The target is 50S ribosomal protein L29: MEGRTKSISAIASDIAEGFITVNPLFLKKFSEKDLKELRDVLIKKERQIRTEPFPFNEPLLIRKRNMKLQRLHQAMVVIKNFMEGKI

The starting binder is a nanobody, numbered sequentially along its chain: QVQLVETGGGLVQPGGSLRLSCTASGFTFDDAYMNWVRQAPGKGLEWLSSIGVFPENTLYADSVKGRFTISRDNAKNTLYLQMNSLQPDDTAVYFCAKSKNYPGPFGMGYWGQGTQVTVSS

Here is the predicted structure of the unmutated complex.
């Protein structure tokens, strides 16, 4: 799978930007070790965005920030449920 | 119907500790981004802490970092806030909140009724 040629960090950035959709078919290509690393990098990415100064009075920047956080959250929900055997 | 019920507030002396609990129902707790917020007398709302779907994914306001610990027990649908080294400035009503937009401390759409914490000699 071509996803193995990208760093986990690059994959996490693509998820935040909406270039990669996280689903069970995508995740089954990862080892358990790499899934844990992806989880950890996604958490770090979300934390970095949350700690950035909030762009008050900038509606477009607020929407972009919220969309990234929404994509990261949904990816983490899918990863959690996949790792738990629910999907 | 989303329901959040906070318990564990009370009167405590400066330097003391309390643990707050928030029991959740009406949604899939395990998938939710959860928050603690407080409101001191005559003041606005202050976000304190958030926890994501992985328990290690936590974030704290500078005012409570190092003193407060957020945690969750998904088996019990319960969110916790361990508060240590309490000072009079921590006196407030403490609310449990579920984010309306999954990410971050802004856009919290569902709130509990709150529990009073009073720190006084």
């Amino acid at each position: 799978m071509e996803g193995r040629t990208k760093s986990i960090s690059a994959i996490a950035s693509d998820i935040a930007e909406g270039f990669i959709t996280v689903n069970p078919l995508f995740l089954k290509k990862f080892s358990e070790k790499d899934l844990k690393e992806l989880r950890d990098v996604l958490i770090k990415k979300e934390r970095q965005i949350r700690t950035e100064p909030f762009p008050f009075n900038e509606p477009l920047l607020i929407r972009k920030r919220n969309m990234k956080l929404q994509r990261l959250h949904q990816a983490m929900v899918v990863i959690k449920n996949f790792m738990e055997g629910k999907i | 119907q989303v329901q959040l019920v906070e318990t564990g507030g009370g009167l405590v002396q400066p330097g003391g500790s309390l643990r707050l609990s928030c029991t959740a129902s009406g949604f899939t707790f395990d998938d939710a981004y959860m928050n603690w917020v407080r409101q001191a007398p005559g003041k606005g709302l202050e976000w304190l802490s958030s926890i994501g779907v992985f328990p290690e994914n936590t974030l704290y306001a500078d005012s409570v970092k190092g003193r407060f610990t957020i945690s969750r027990d998904n088996a019990k649908n319960t969110l916790y806030l361990q508060m240590n080294s309490l000072q009079p400035d921590d006196t407030a009503v403490y609310f449990c909140a579920k984010s309306k937009n999954y990410p971050g401390p802004f856009g919290m759409g569902y709130w509990g009724q709150g529990t009073q914490v009073t720190v006084s000699s």

All structures and outcomes here are computed predictions, untested by experiment.

## Step 1: Positions 31 and 57

Should D31L+N57W go into the design? No; it is predicted to undermine binding severely. Binder D31 in CDR1 forms a salt bridge with target K80, and binder N57 in CDR2 hydrogen-bonds to target E46 and R50. The variant cannot be placed reliably, perhaps because leucine lacks the charge or tryptophan is too bulky. The starting design remains the reference, the best so far.

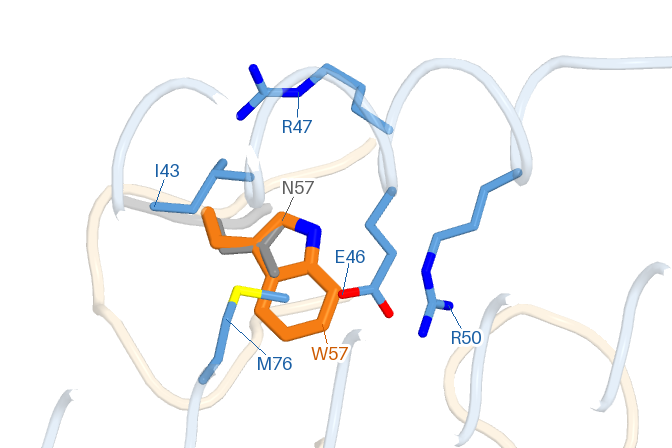
N57W beside target I43, E46, R47, R50 and M76, with the old side chain gray, the new one orange and target residues blue. These views use one predicted model apiece and draw its polar contacts as dashes; some don't hold up in repeat predictions, and the text doesn't count them.

## Step 2: Positions 33, 56 and 58

Is Y33Q+E56F+T58Y likely to gain or lose affinity? It is predicted to lose a great deal. In the reference, binder Y33 lies against target E46 and R50, binder E56 pairs with target R39, and binder T58 makes a backbone hydrogen bond to target R47. No dependable complex emerges, and the effects of the replacements cannot be separated.

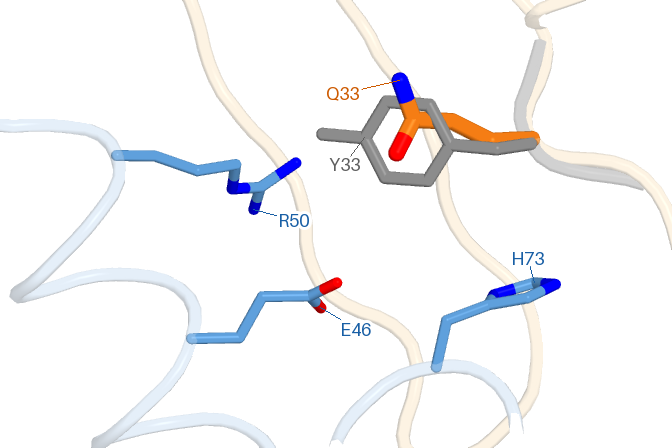
Y33Q, overlaid on the earlier pose, near target E46, R50 and H73.

## Step 3: Position 103

Would P103Y improve on the reference? Yes, predicted binding improves, and the replacement is kept. This CDR3 position trades proline's contact with target L69 for tyrosine's contact with target N66. A larger ring with a polar tip may suit that asparagine, though removing proline could also relax the loop.

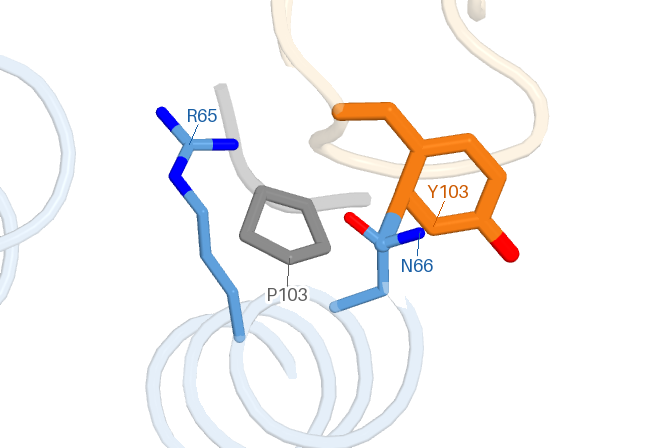
P103Y near target R65 and N66, with the old binder overlaid on the new pose.

## Step 4: Positions 31 and 53

Is D31T+V53E harmful or helpful to the complex? Very harmful, by prediction. Binder V53 in CDR2 nestles against target M76, V77 and K80, a largely nonpolar patch where burying glutamate is probably costly. Threonine also removes the charge that binder D31 offers target K80. Either could explain why the variant has no convincing binding mode.

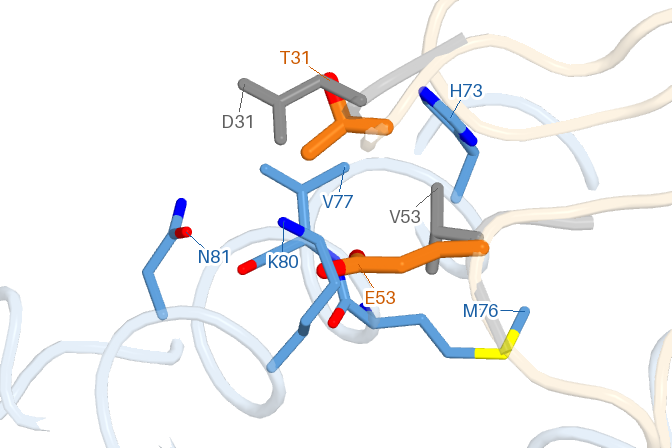
D31T+V53E, overlaid on the earlier pose, near target H73, M76, V77, K80 and N81.

## Step 5: Position 30

Should D30K be carried forward? No; predicted binding falls sharply, and the nanobody's placement becomes uncertain. Binder D30 in CDR1 only grazes target K80 and K86, but charges act at a distance. Putting a lysine near those two plausibly turns attraction into repulsion.

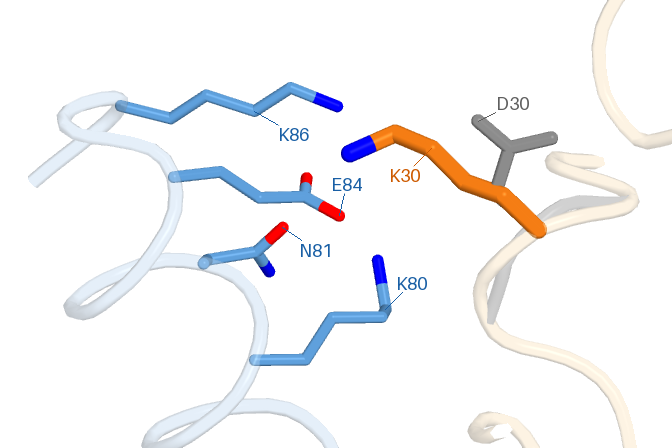
D30K, overlaid on the earlier pose, near target K80, N81, E84 and K86.

## Step 6: Position 104

Is G104Y likely to raise or lower affinity? It is expected to lower it greatly. Binder G104 in CDR3 just brushes target F54 and R65, and the tyrosine variant has no trustworthy pose. Those light contacts explain little; this version of the loop may need glycine's flexibility or small size.

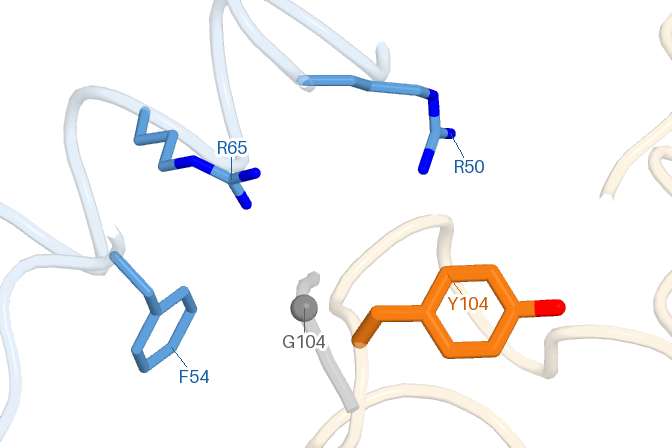
G104Y, overlaid on the earlier pose, near target R50, F54 and R65.

## Step 7: Positions 57, 103 and 104

Would switching to N57E+Y103P+G104Y improve the binder? No, it is a predicted setback. Binder E57 packs against target I43, E46 and M76, but gives up asparagine's hydrogen bond to E46 and brings like charges together. The restored binder P103 meets target L69 again, while binder Y104 hardly reaches target R50 and R65. Binder L59 also loses its contact with target R47.

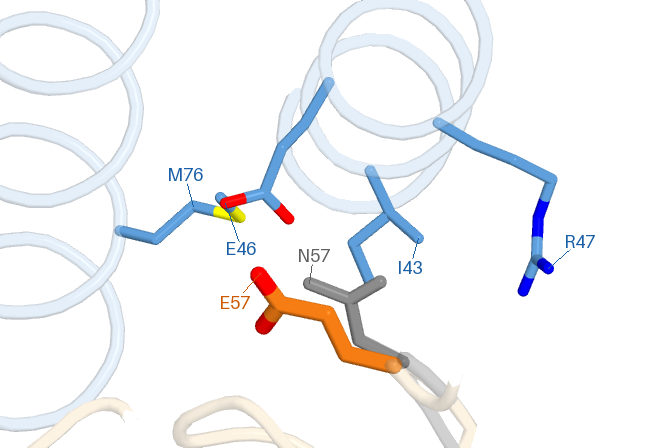
N57E among target I43, E46, R47 and M76.

## Step 8: Positions 57, 101 and 104

Does N57E+N101F+G104Y help or harm the complex? It is predicted to help, and becomes the reference. Binder N101 in CDR3 has no lasting contact, whereas phenylalanine rests on target L69 and Q70. Binder Y104 now meets the rings of target F54 and F56. Binder E57 sits as in step 7, and binder Y102 leaves target H73.

Steps 7 and 8 share N57E+G104Y, so the difference lies in adding F101, keeping Y103, or both. The value of tyrosine at binder position 104 seems to depend on its neighbors.

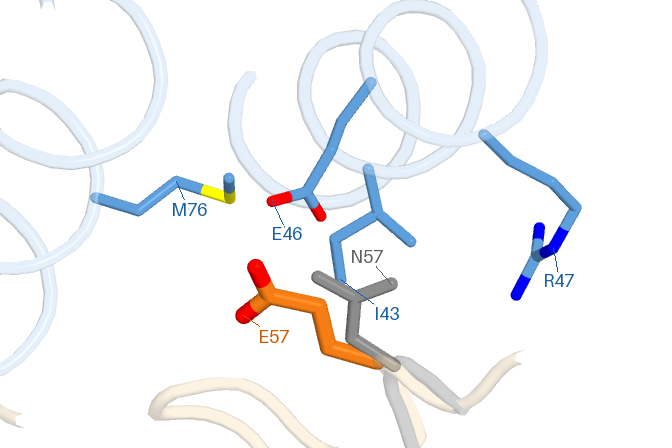
N57E in this variant, beside target I43, E46, R47 and M76.

## Step 9: Position 56

Does E56V belong in the design? No; it is predicted to weaken binding drastically, leaving no reliable pose. Binder E56 in CDR2 forms a salt bridge with target R39, leans on I43 and has a backbone hydrogen bond to R47. Valine cannot make the salt bridge, which appears to outweigh any repulsion from nearby target D40.

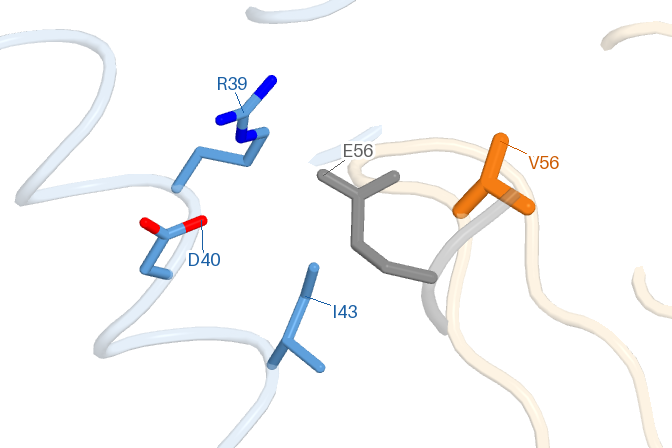
E56V, overlaid on the earlier pose, near target R39, D40 and I43.

## Step 10: Positions 31, 104 and 105

Would D31F+Y104D+P105F gain or lose affinity? A large loss is predicted, with no credible fit to the target. The binder gives up D31's charge beside target K80 and Y104's ring against target F54 and F56. Binder P105 only skims target F54, but may shape CDR3. Any of these could contribute.

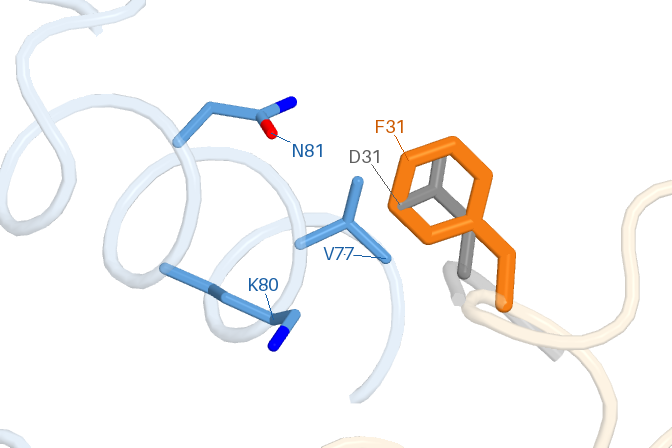
D31F near target V77, K80 and N81.

## Step 11: Positions 56, 101 and 103

Would E56G+F101Y+Y103H be an advance on the reference? No, it is a major predicted setback. Binder G56 keeps the backbone hydrogen bond to target R47 but loses R39 and I43, consistent with step 9's lesson. Binder Y101 holds target Q70 but not L69, and H103 remains as peripheral as the tyrosine it replaces. Binder Y104 also slips off target F54.

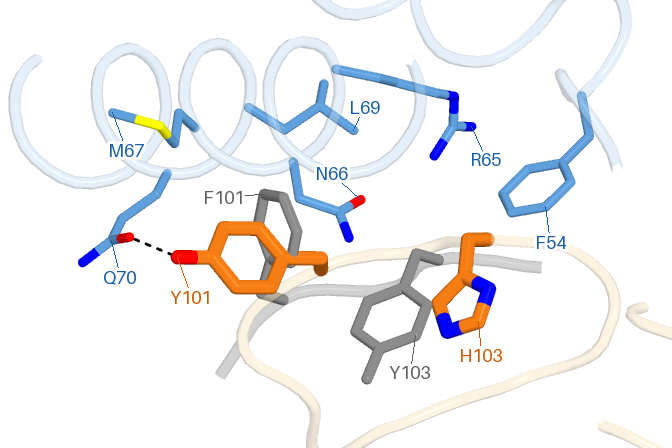
F101Y+Y103H near target F54, R65, N66, M67, L69 and Q70.

## Step 12: Positions 59 and 104

Is L59Y+Y104R helpful or harmful? Strongly harmful, according to the prediction. In CDR2, binder Y59 lies against target R47 and R50 just as leucine does. Binder R104, however, finds no stable partner, so losing the aromatic packing with target F54 and F56 is a plausible cause. Binder E57 also loses target E46, and binder Y102's new contacts with target R50 and H73 do not compensate.

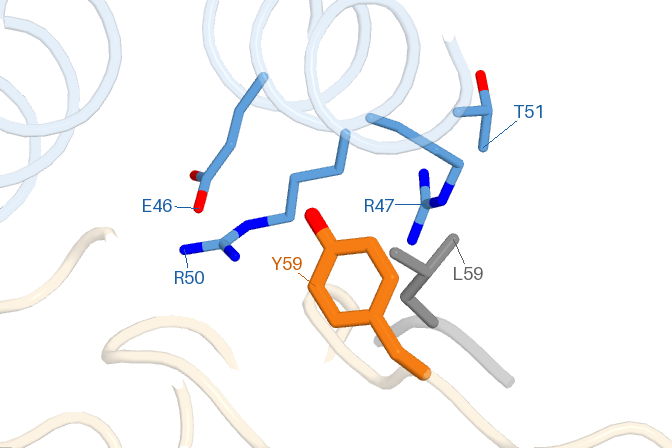
L59Y near target E46, R47, R50 and T51.

## Step 13: Positions 30 and 54

Should D30Y+F54L be adopted? No; computed binding is far poorer, and the pose is unresolved. The binder's own F54, in CDR2, spans target R39, I43, M76, I79 and K80, a surface that the smaller leucine may cover poorly. D30Y also removes an acid near the target's lysines, so neither replacement can be singled out.

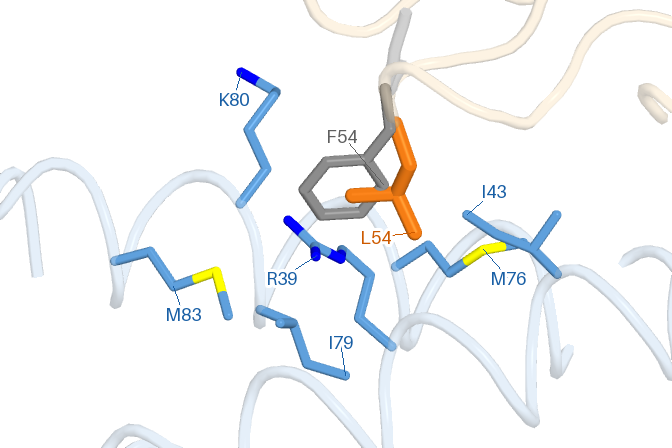
F54L, overlaid on the earlier pose, among target R39, I43, M76, I79, K80 and M83.

## Step 14: Positions 99 and 103

Is S99D+Y103P likely to gain or lose affinity? It is predicted to gain, and becomes the reference. Binder S99 in CDR3 has no regular partner, while aspartate forms a salt bridge with target R50. Binder Y103 is by now only loosely engaged, so proline, which makes no consistent contact, may cost little.

Elsewhere in the loop, Y102 meets target R63, Y104 and P105 gain backbone hydrogen bonds to target N66, and Y104 leaves target F54. The benefit could come from the charge pair, this rearrangement, or both.

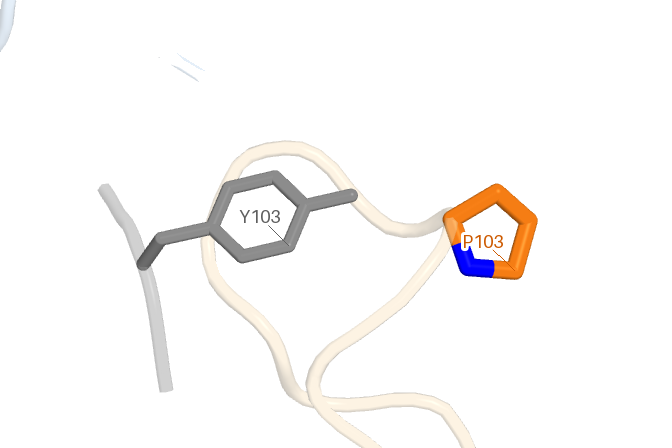
Y103P, with the old binder overlaid on the new pose and no target residue near enough to draw.

## Step 15: Positions 56 and 105

Would E56M+P105W make a better binder? No, it is predicted to be much worse, with no well-defined complex. Methionine cannot reproduce binder E56's salt bridge to target R39. Binder P105 has a backbone hydrogen bond to target N66, and a bulky tryptophan may disturb the loop shape that allows it.

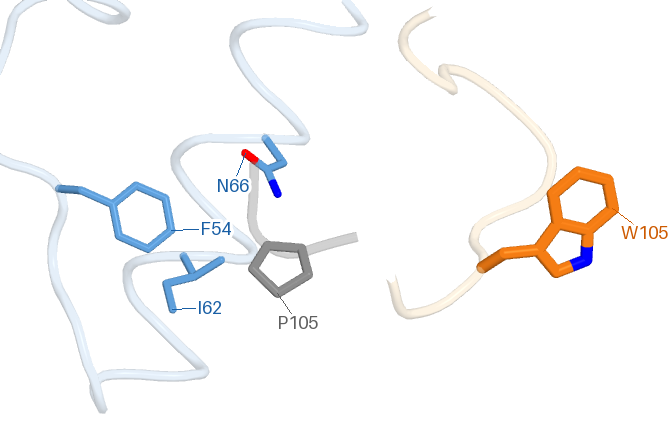
P105W, overlaid on the earlier pose, near target F54, I62 and N66.

## Step 16: Positions 59 and 101

Does L59W+F101K harm or help the complex? It is predicted to do substantial harm. Binder F101 covers target L69, Q70 and H73, whereas lysine holds none of them. Binder W59 keeps target R50 but exchanges R47 and T51 for E46. Binder Y33 shifts from target R50 to E46 and H73, and binder V53 loses target V77, suggesting that the disruption spreads beyond the replaced residues.

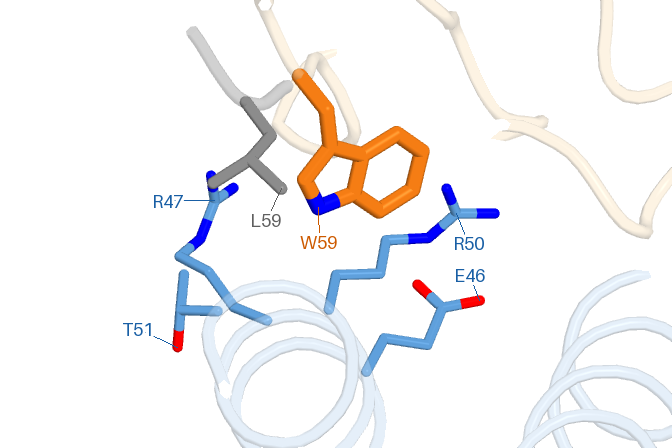
L59W near target E46, R47, R50 and T51.

## The resulting design

Which design is best overall? The one from step 14, which is predicted to bind far better than the start. It carries N57E+S99D+N101F+G104Y, with position 103 back to proline.

Its sequence is: QVQLVETGGGLVQPGGSLRLSCTASGFTFDDAYMNWVRQAPGKGLEWLSSIGVFPEETLYADSVKGRFTISRDNAKNTLYLQMNSLQPDDTAVYFCAKDKFYPYPFGMGYWGQGTQVTVSS

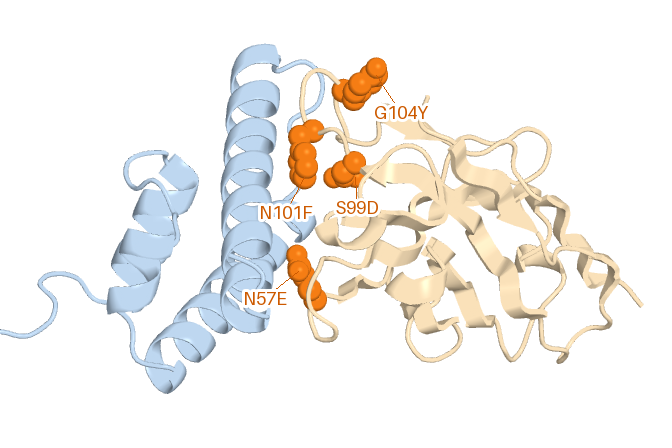
The final complex, with the target pale blue, the binder pale orange and side chains that differ from the start as orange spheres.

## What the target wants

What do the predictions favor? They favor binder acids facing the target's basic residues: D31 at K80, E56 at R39 and D99 at R50, with D30 near the target's lysines. They also favor nonpolar binder V53 and F54 on the helical surface around target M76, and binder Y33 and L59 against target R50. Binder E57 is accommodated beside target E46, though its own benefit is never isolated.

In CDR3, the favored design places F101 against target L69, Q70 and H73, Y102 against target R63 and M67, and F106 against target F54 and F56. Binder Y104 and P105 make backbone hydrogen bonds to target N66, but Y104 succeeds only alongside other replacements.

What do the predictions discourage? The clearest warnings, each from a single replacement, are lysine at binder position 30, loss of the acid at 56, and tyrosine at 104 without supporting changes. Combined replacements also argue, less directly, against removing binder D31, shrinking binder F54, or putting a charge at binder positions 53, 101 or 104.